The target is an SMI1/KNR4 family protein from Bacillales.

Target sequence: MVSIESSNKKATSAAIEDFEQRYNLKLAEDYKKFLLDFNGGYADPNVFKISEEQGESVLNTLYGLGIDDEYDELESVYESLDGIIPSDFISIADDSGGNQICLGVDDDYFGKVFVWIHDMEIEEDMDNMFLLADDFKLFLDNLYVE

Starting minibinder sequence: KREKLYEFLLKKLSRYNDEQLEAAIRMMVERRLPGNPDTDELVEAFKKAIKEEGGLEKFAKYYADGATKDIKEFEKQ

This is the structural model for those sequences.
């Protein structure tokens, strides 16, 4: 069982709906529950596997909606990465290497969790995207101790 | 765009505590130089370089781009 350490104010349903409407996107229900319950924070355990070739990584910060620290704030990160990560996704966390944990927000990838690796050479937009889990709850449940 | 990514990563790095910063450096070194026997020495060299004036900005550029794996090339920039 993963534990989330968070001192953030919990998100409200109204704030989440406002975010979705403002950016014309929809968040998966399990991720919204995480925002309502914790609104960001740190996971323990926190290791995840990317692939056999890419190895494993360490989850750093899960972002929170409307929190004071703009660099870990969900909307601020979304705007900072606009045009950088594929538009089918938003970033919901980072790892220790500066890579971004992304949640699918469109029909093709809805609710799926990927890692975006920031310093890979790519030919196509998804070349540096690696599937971690079919939904956010599973992504958290799969975290392990190194 | 590389410049926008650089600015994003610099902002994140500037707020890291010592433990987060060391983890970021170590992950970068291990991914770019897998199996390197001198990883601990490189990590300490990057930590030292970052504390110099302008060092974090230089590191963030190297970090964002992945352009070089050589500590000597980082130190020249």
């Amino acid at each position: 069982m993963v534990s989330i350490e968070s001192s953030n104010k919990k998100a409200t349903s109204a704030a989440i709906e406002d975010f979705e409407q403002r950016y014309n996107l929809k968040l998966a229900e399990d991720y919204k529950k995480f925002l309502l319950d914790f609104n960001g924070g740190y996971a323990d355990p926190n290791v995840f596997k990317i692939s056999e070739e890419q190895g494993e990584s360490v989850l750093n910060t899960l972002y929170g909606l409307g929190i004071d620290d703009e660099y870990d704030e969900l909307e601020s990160v979304y705007e900072s990465l606009d045009g950088i990560i594929p538009s089918d996704f938003i970033s919901i966390a980072d790892d220790s290497g500066g890579n971004q944990i992304c949640l699918g927000v469109d029909d093709d990838y809805f609710g799926k969790v990927f890692v975006w690796i920031h310093d890979m050479e790519i030919e196509e937009d998804m070349d540096n995207m690696f599937l971690l889990a079919d939904d956010f709850k599973l992504f958290l449940d799969n975290l392990y101790v190194e | 765009k590389r410049e926008k990514l650089y600015e994003f990563l610099l902002k994140k790095l500037s707020r890291y505590n010592d433990e987060q910063l060391e983890a970021a450096i170590r992950m970068m070194v291990e991914r770019r130089l897998p199996g390197n026997p001198d990883t601990d020495e490189l990590v300490e060299a990057f930590k030292k370089a970052i504390k110099e004036e302008g060092g974090l900005e230089k590191f963030a550029k190297y970090y964002a781009d992945g352009a070089t794996k050589d500590i000597k090339e980082f130190e020249k920039q």

All structures and binding outcomes described here come from computation, and none has been measured.

Q: The starting design is the first template, the best design so far. In its first helix, K12 lies against the target's Y63 and Y71, hydrogen-bonds to Y63 and the Y71 backbone, and forms salt bridges with D72 and D94. What does K12Y do?

A: It comes out far behind in the prediction, and the template stays. The binder can no longer be placed reliably on the target, probably because a neutral, bulky ring cannot replace a positive charge beside two aspartates.

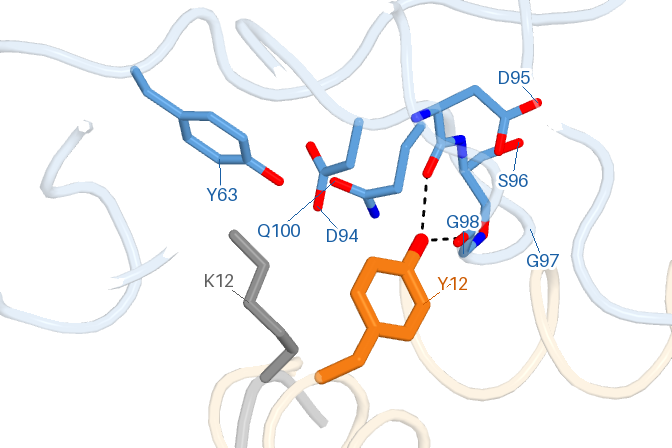
K12Y, with the old side chain in gray, the new one in orange and target residues, including Y63 and D94, in blue. These views use one predicted model apiece and draw its polar contacts as dashes; some don't hold up in repeat predictions, and the text doesn't count them.

Q: A turn further along, the binder's R15 pairs with the target's D69 and rests on Y71. How does R15L fare?

A: The prediction puts it about level with the template, so it is not kept. Leucine still touches Y71, but the salt bridge goes, as does the hydrogen bond from the binder's Q20 to the target's N60. The charge at position 15 appears dispensable.

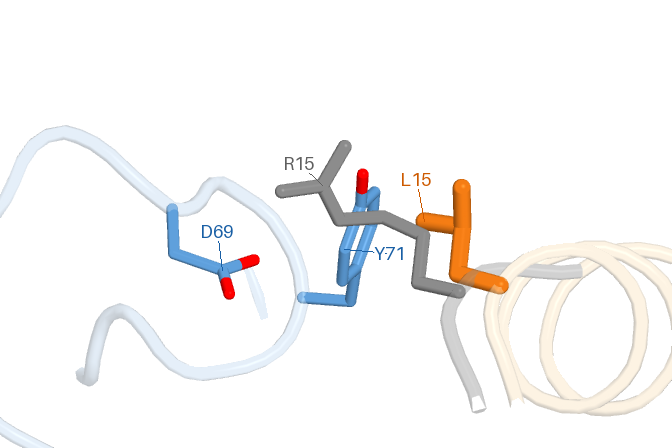
R15L beside the target's D69 and Y71.

Q: The binder's L9, in helix 1, contacts the target's G98 and H118, while M27, in helix 2, covers the target's S57, S96 and G97. What happens with L9F and M27Y together?

A: The predicted result hardly changes, and neither edit is retained. F9 has the same partners as leucine, while Y27 keeps G97 and trades the serines for a hydrogen bond to the target's N99. Both sites seem to have room for a ring.

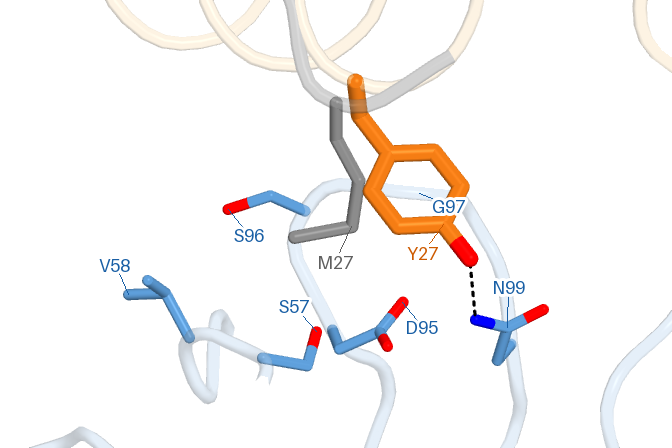
M27Y with the target's S57, S96, G97 and N99.

Q: The binder has its own Y63, in helix 4. It rests on the target's G97, hydrogen-bonds to the backbone of G97 and G98, and bonds to H118 through its own backbone. What follows from Y63F?

A: This trial comes out ahead in the prediction and becomes the template. F63 keeps the backbone bond and lies against the target's G97, G98 and H118. Burying a hydroxyl costs it its bonds to water, so a plain ring may suit this glycine loop better.

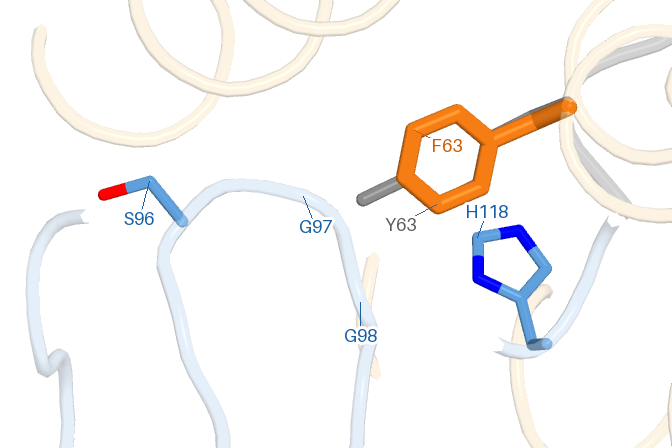
The binder's Y63F near the target's G97, G98 and H118.

Q: Next door, the binder's A64 only grazes the target's H118 and D119. What is the effect of A64V?

A: It finishes roughly even in the prediction, and A64 stays. Valine is just as peripheral. The binder's M27 gains contact with the target's D95, while F63 loses its backbone bond to the target's H118, changes that may offset each other.

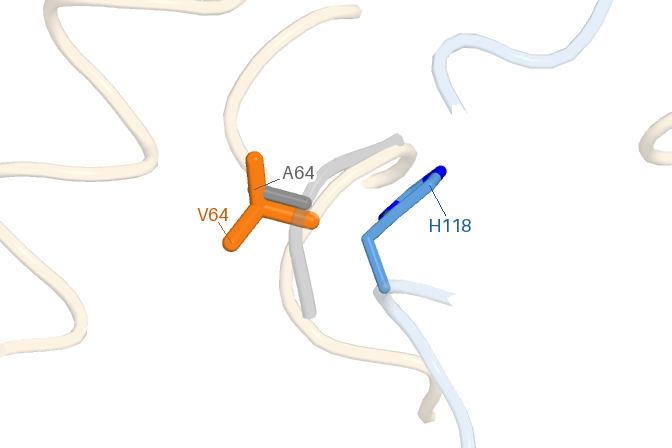
A64V next to the target's H118.

Q: The binder's K12 engages the target's Y63, Y71, D72 and D94, and its R15 reaches the target's D69 and Y71. How do K12R and R15A do together?

A: The pair comes out ahead in the prediction, and both enter the template. R12 keeps both salt bridges and the Y71 backbone bond, and lies against Y63 and D94. A15 retains only Y71, and the binder's Y16 gains a hydrogen bond to the target's D94. Arginine's broad charged tip may span the aspartates better, though neither edit is tested alone.

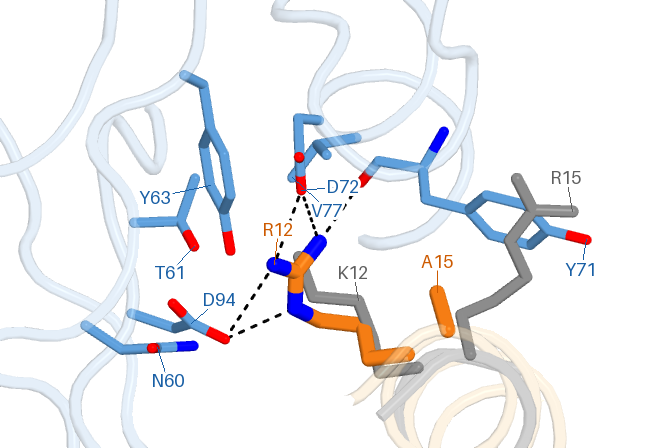
K12R and R15A with the target's Y63, Y71, D72 and D94.

Q: The binder's M27 now sits on the target's S96 and G97. What about M27Q?

A: It is about level in the prediction and is set aside. Glutamine keeps both contacts and adds hydrogen bonds to the target's S57 and the G97 backbone. These perhaps only repay the cost of taking the amide out of water.

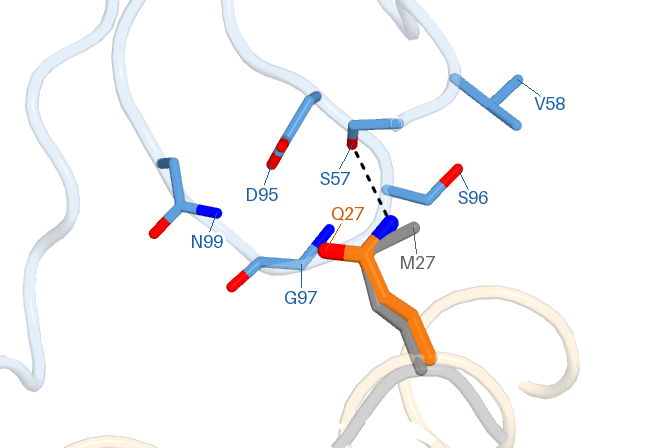
M27Q among the target's S57, S96 and G97.

Q: At the binder's tip, K1 leans on the target's I84, and in helix 2, Q20 hydrogen-bonds to the target's N60. Where do K1V and Q20H leave the design?

A: They leave it behind in the prediction, and both are dropped. V1 merely brushes the target's G83 and I84, and H20 scarcely meets N60. The binder's Y16 loses its bond to the target's D94, although F63 gains contact with the target's H118. The lost hydrogen bonds are a plausible cause, but either edit could contribute.

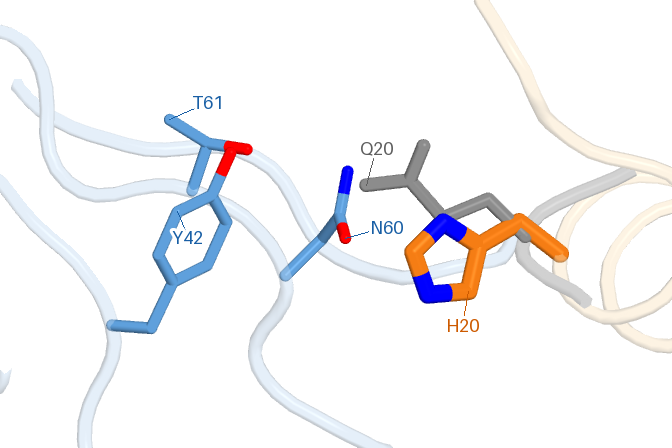
Q20H near the target's Y42, N60 and T61.

Q: In the binder's helix 2, A24 hardly reaches the target's S96, while M27 covers S96 and G97. What comes of A24L with M27L?

A: The variant falls far behind in the prediction, so the template stands. Both leucines contact S96 and G97, and F63 gains the target's H118, but the binder's L9 leaves the target's G98. Extra bulk may crowd this loop, though the contacts do not clearly explain so large a drop.

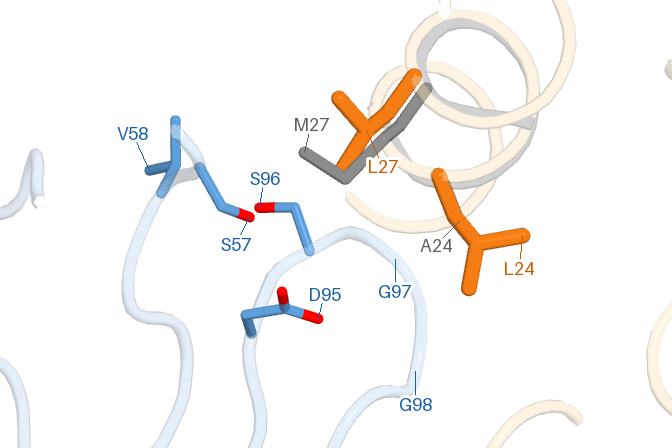
A24L and M27L by the target's S96, G97 and G98.

Q: F8, in the binder's first helix, nestles among the target's V77, S80, L81 and Q100. How does F8M compare?

A: It comes out far behind in the prediction, and F8 remains. Methionine touches only the target's Y71 and V77, and the binder's K4 loses the target's I84 and its bonds to the E79 and D82 backbone. New bonds from the binder's R2 and Y16 to the target's backbone at H118 and S96 do not compensate. This largely nonpolar patch probably needs the broad, rigid ring.

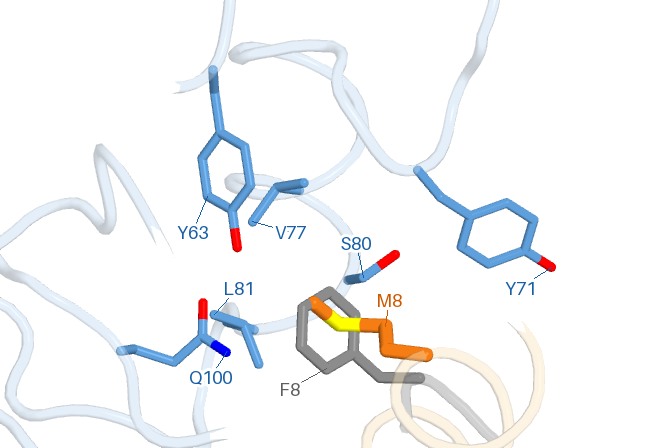
F8M with the target's Y71, V77, S80, L81 and Q100.

Q: The binder's R12 bridges the target's D72 and D94, rests on Y63 and bonds to the Y71 backbone. What does R12N bring?

A: The prediction places it far behind, and arginine stays. Asparagine makes only glancing contact with Y71, and the binder shifts on the target. As with tyrosine, losing the positive charge is the likely problem, here compounded by shorter reach.

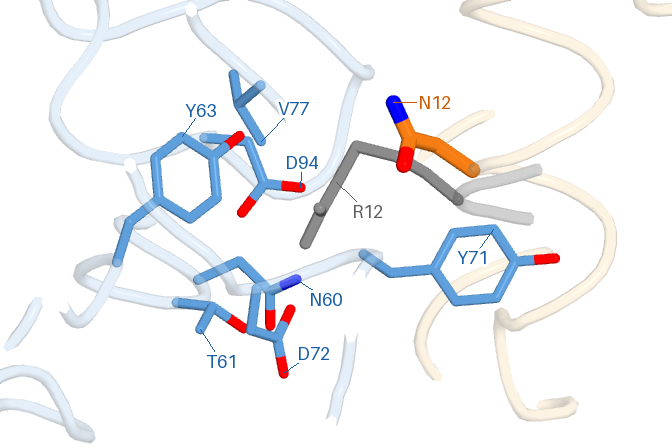
R12N near the target's Y63, Y71, D72 and D94.

Q: The binder's K1 touches the target's I84. How does K1W turn out?

A: Tryptophan comes out behind in the prediction and is not adopted. It still lies on I84, so the contacts offer no explanation.

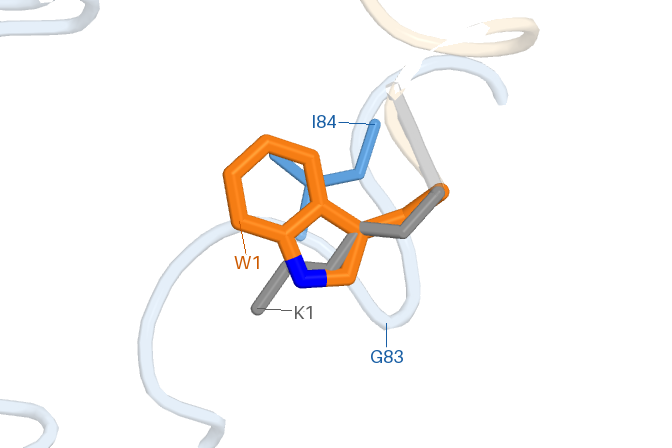
K1W beside the target's G83 and I84.

Q: The binder's M27 lies over the target's S96 and G97, and its A64 skims the target's H118 and D119. What do M27E and A64W do?

A: Together they land far behind in the prediction, leaving the template unchanged. E27 keeps only S96, W64 gains no real contact, and F63 loses its backbone bond to the target's H118. A negative charge may be unwelcome on this acidic surface, or tryptophan may disturb its neighbor, but the trial cannot separate the two.

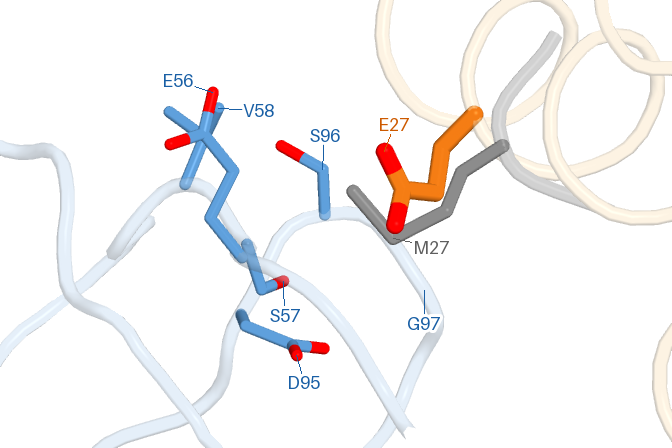
M27E with the target's E56, D95, S96 and G97.

Q: The binder's Q20 hydrogen-bonds to the target's N60. What is the result of Q20A?

A: It comes out behind in the prediction, so glutamine is kept. Alanine has no lasting contact with the target, which suggests that reaching N60 is useful and fits the earlier trial containing H20.

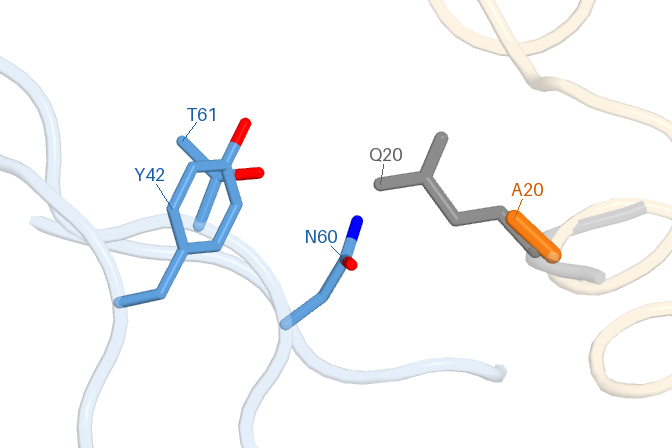
Q20A near the target's Y42, N60 and T61.

Q: The binder's L9 rests against the target's G98 and H118, with A64 at the fringe of the target's H118 and D119. How do L9Q and A64V fare?

A: This pair comes out ahead in the prediction and forms the new template. Q9 hydrogen-bonds to the G98 backbone and to H118, V64 stays marginal, and the binder's F63 gains contact with H118. Since A64V alone makes little difference on an earlier template, glutamine's bonds are the likelier source, though L9Q is never tested alone.

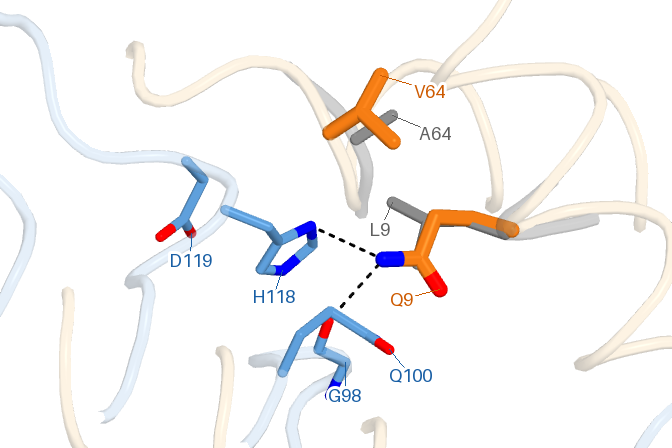
L9Q and A64V with the target's G98, H118 and D119.

Q: In helix 1, the binder's K11 lies along the target's E70 and Y71 and forms a salt bridge with E70. Its neighbor R12 holds the target's D72 and D94 and contacts Y63 and Y71. What happens with K11N and R12E?

A: The design drops far behind in the prediction and is discarded. No dependable bound arrangement emerges. The edits remove two positive charges and put a negative one where the aspartates would probably repel it.

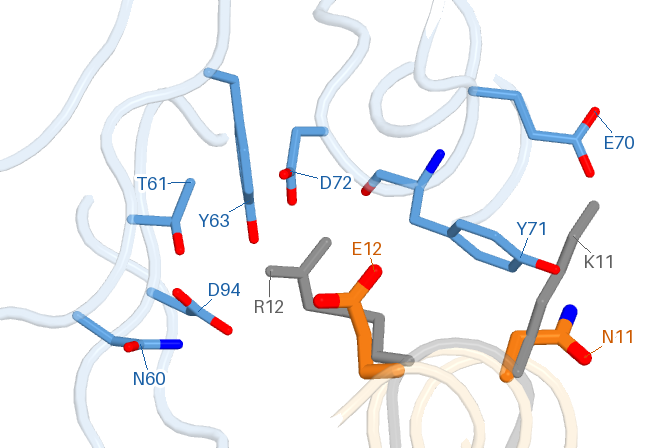
K11N and R12E, laid onto the earlier design's pose, with the target's E70, Y71, D72 and D94.

Q: The binder's L5, in helix 1, presses on the target's W116, and R32, in helix 2, forms a salt bridge with the target's D119. What about L5A with R32S?

A: They come out far behind in the prediction, and the template holds. A5 only grazes the target's I84, and S32 finds no consistent partner. The binder's Q9 settles against the target's G98 but loses its bond to H118. The lost nonpolar contact, the lost salt bridge or both could be responsible.

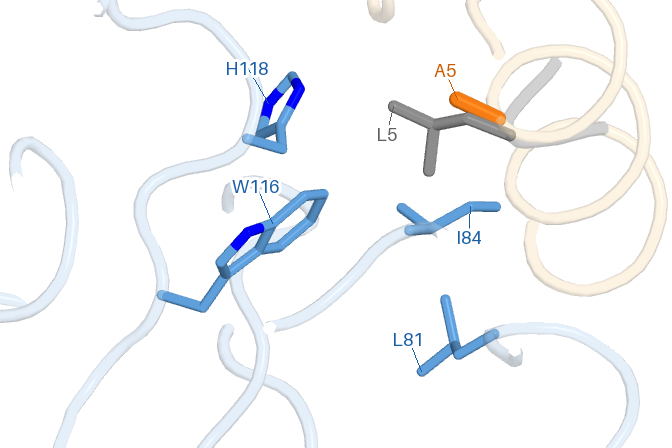
L5A with the target's L81, I84, W116 and H118.

The best design overall carries L9Q, K12R, R15A, Y63F and A64V. It comes out far ahead of the start in the prediction, with a confidently modelled interface.

Final sequence: KREKLYEFQLKRLSAYNDEQLEAAIRMMVERRLPGNPDTDELVEAFKKAIKEEGGLEKFAKYFVDGATKDIKEFEKQ

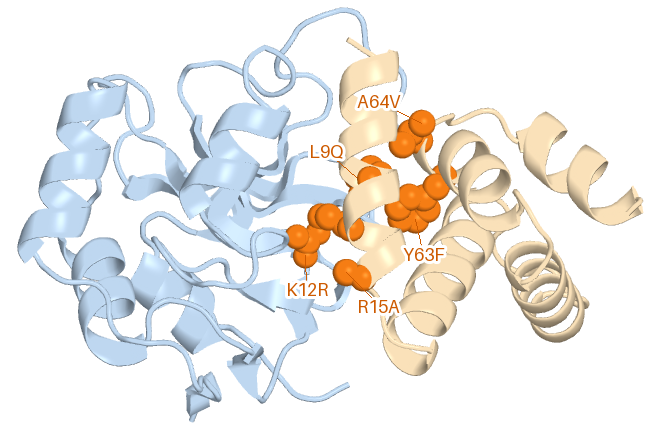
The final complex, with the target in pale blue, the binder in pale orange and side chains that differ from the start as orange spheres.

Against this target, the predictions favor a first helix with a long, positive side chain at position 12 for the target's D72 and D94, and phenylalanine at 8 for the patch around the target's V77 and L81. Near the target's G97, G98 and H118, they prefer phenylalanine to tyrosine at binder position 63 and probably favor glutamine at 9. They also support keeping the binder's Q20 for the target's N60, and K1 over tryptophan. The binder's L5 and R32, which meet the target's W116 and D119, look worth preserving, though they are only tested together.

Binder position 15 can do without its charge, and 27 tolerates glutamine, although the added hydrogen bonds bring no predicted gain. The predictions argue against removing or reversing the charge at 12 and against giving up the ring at 8. With less certainty about which edit is responsible, they also disfavor leucines at both 24 and 27, and glutamate at 27 combined with tryptophan at 64.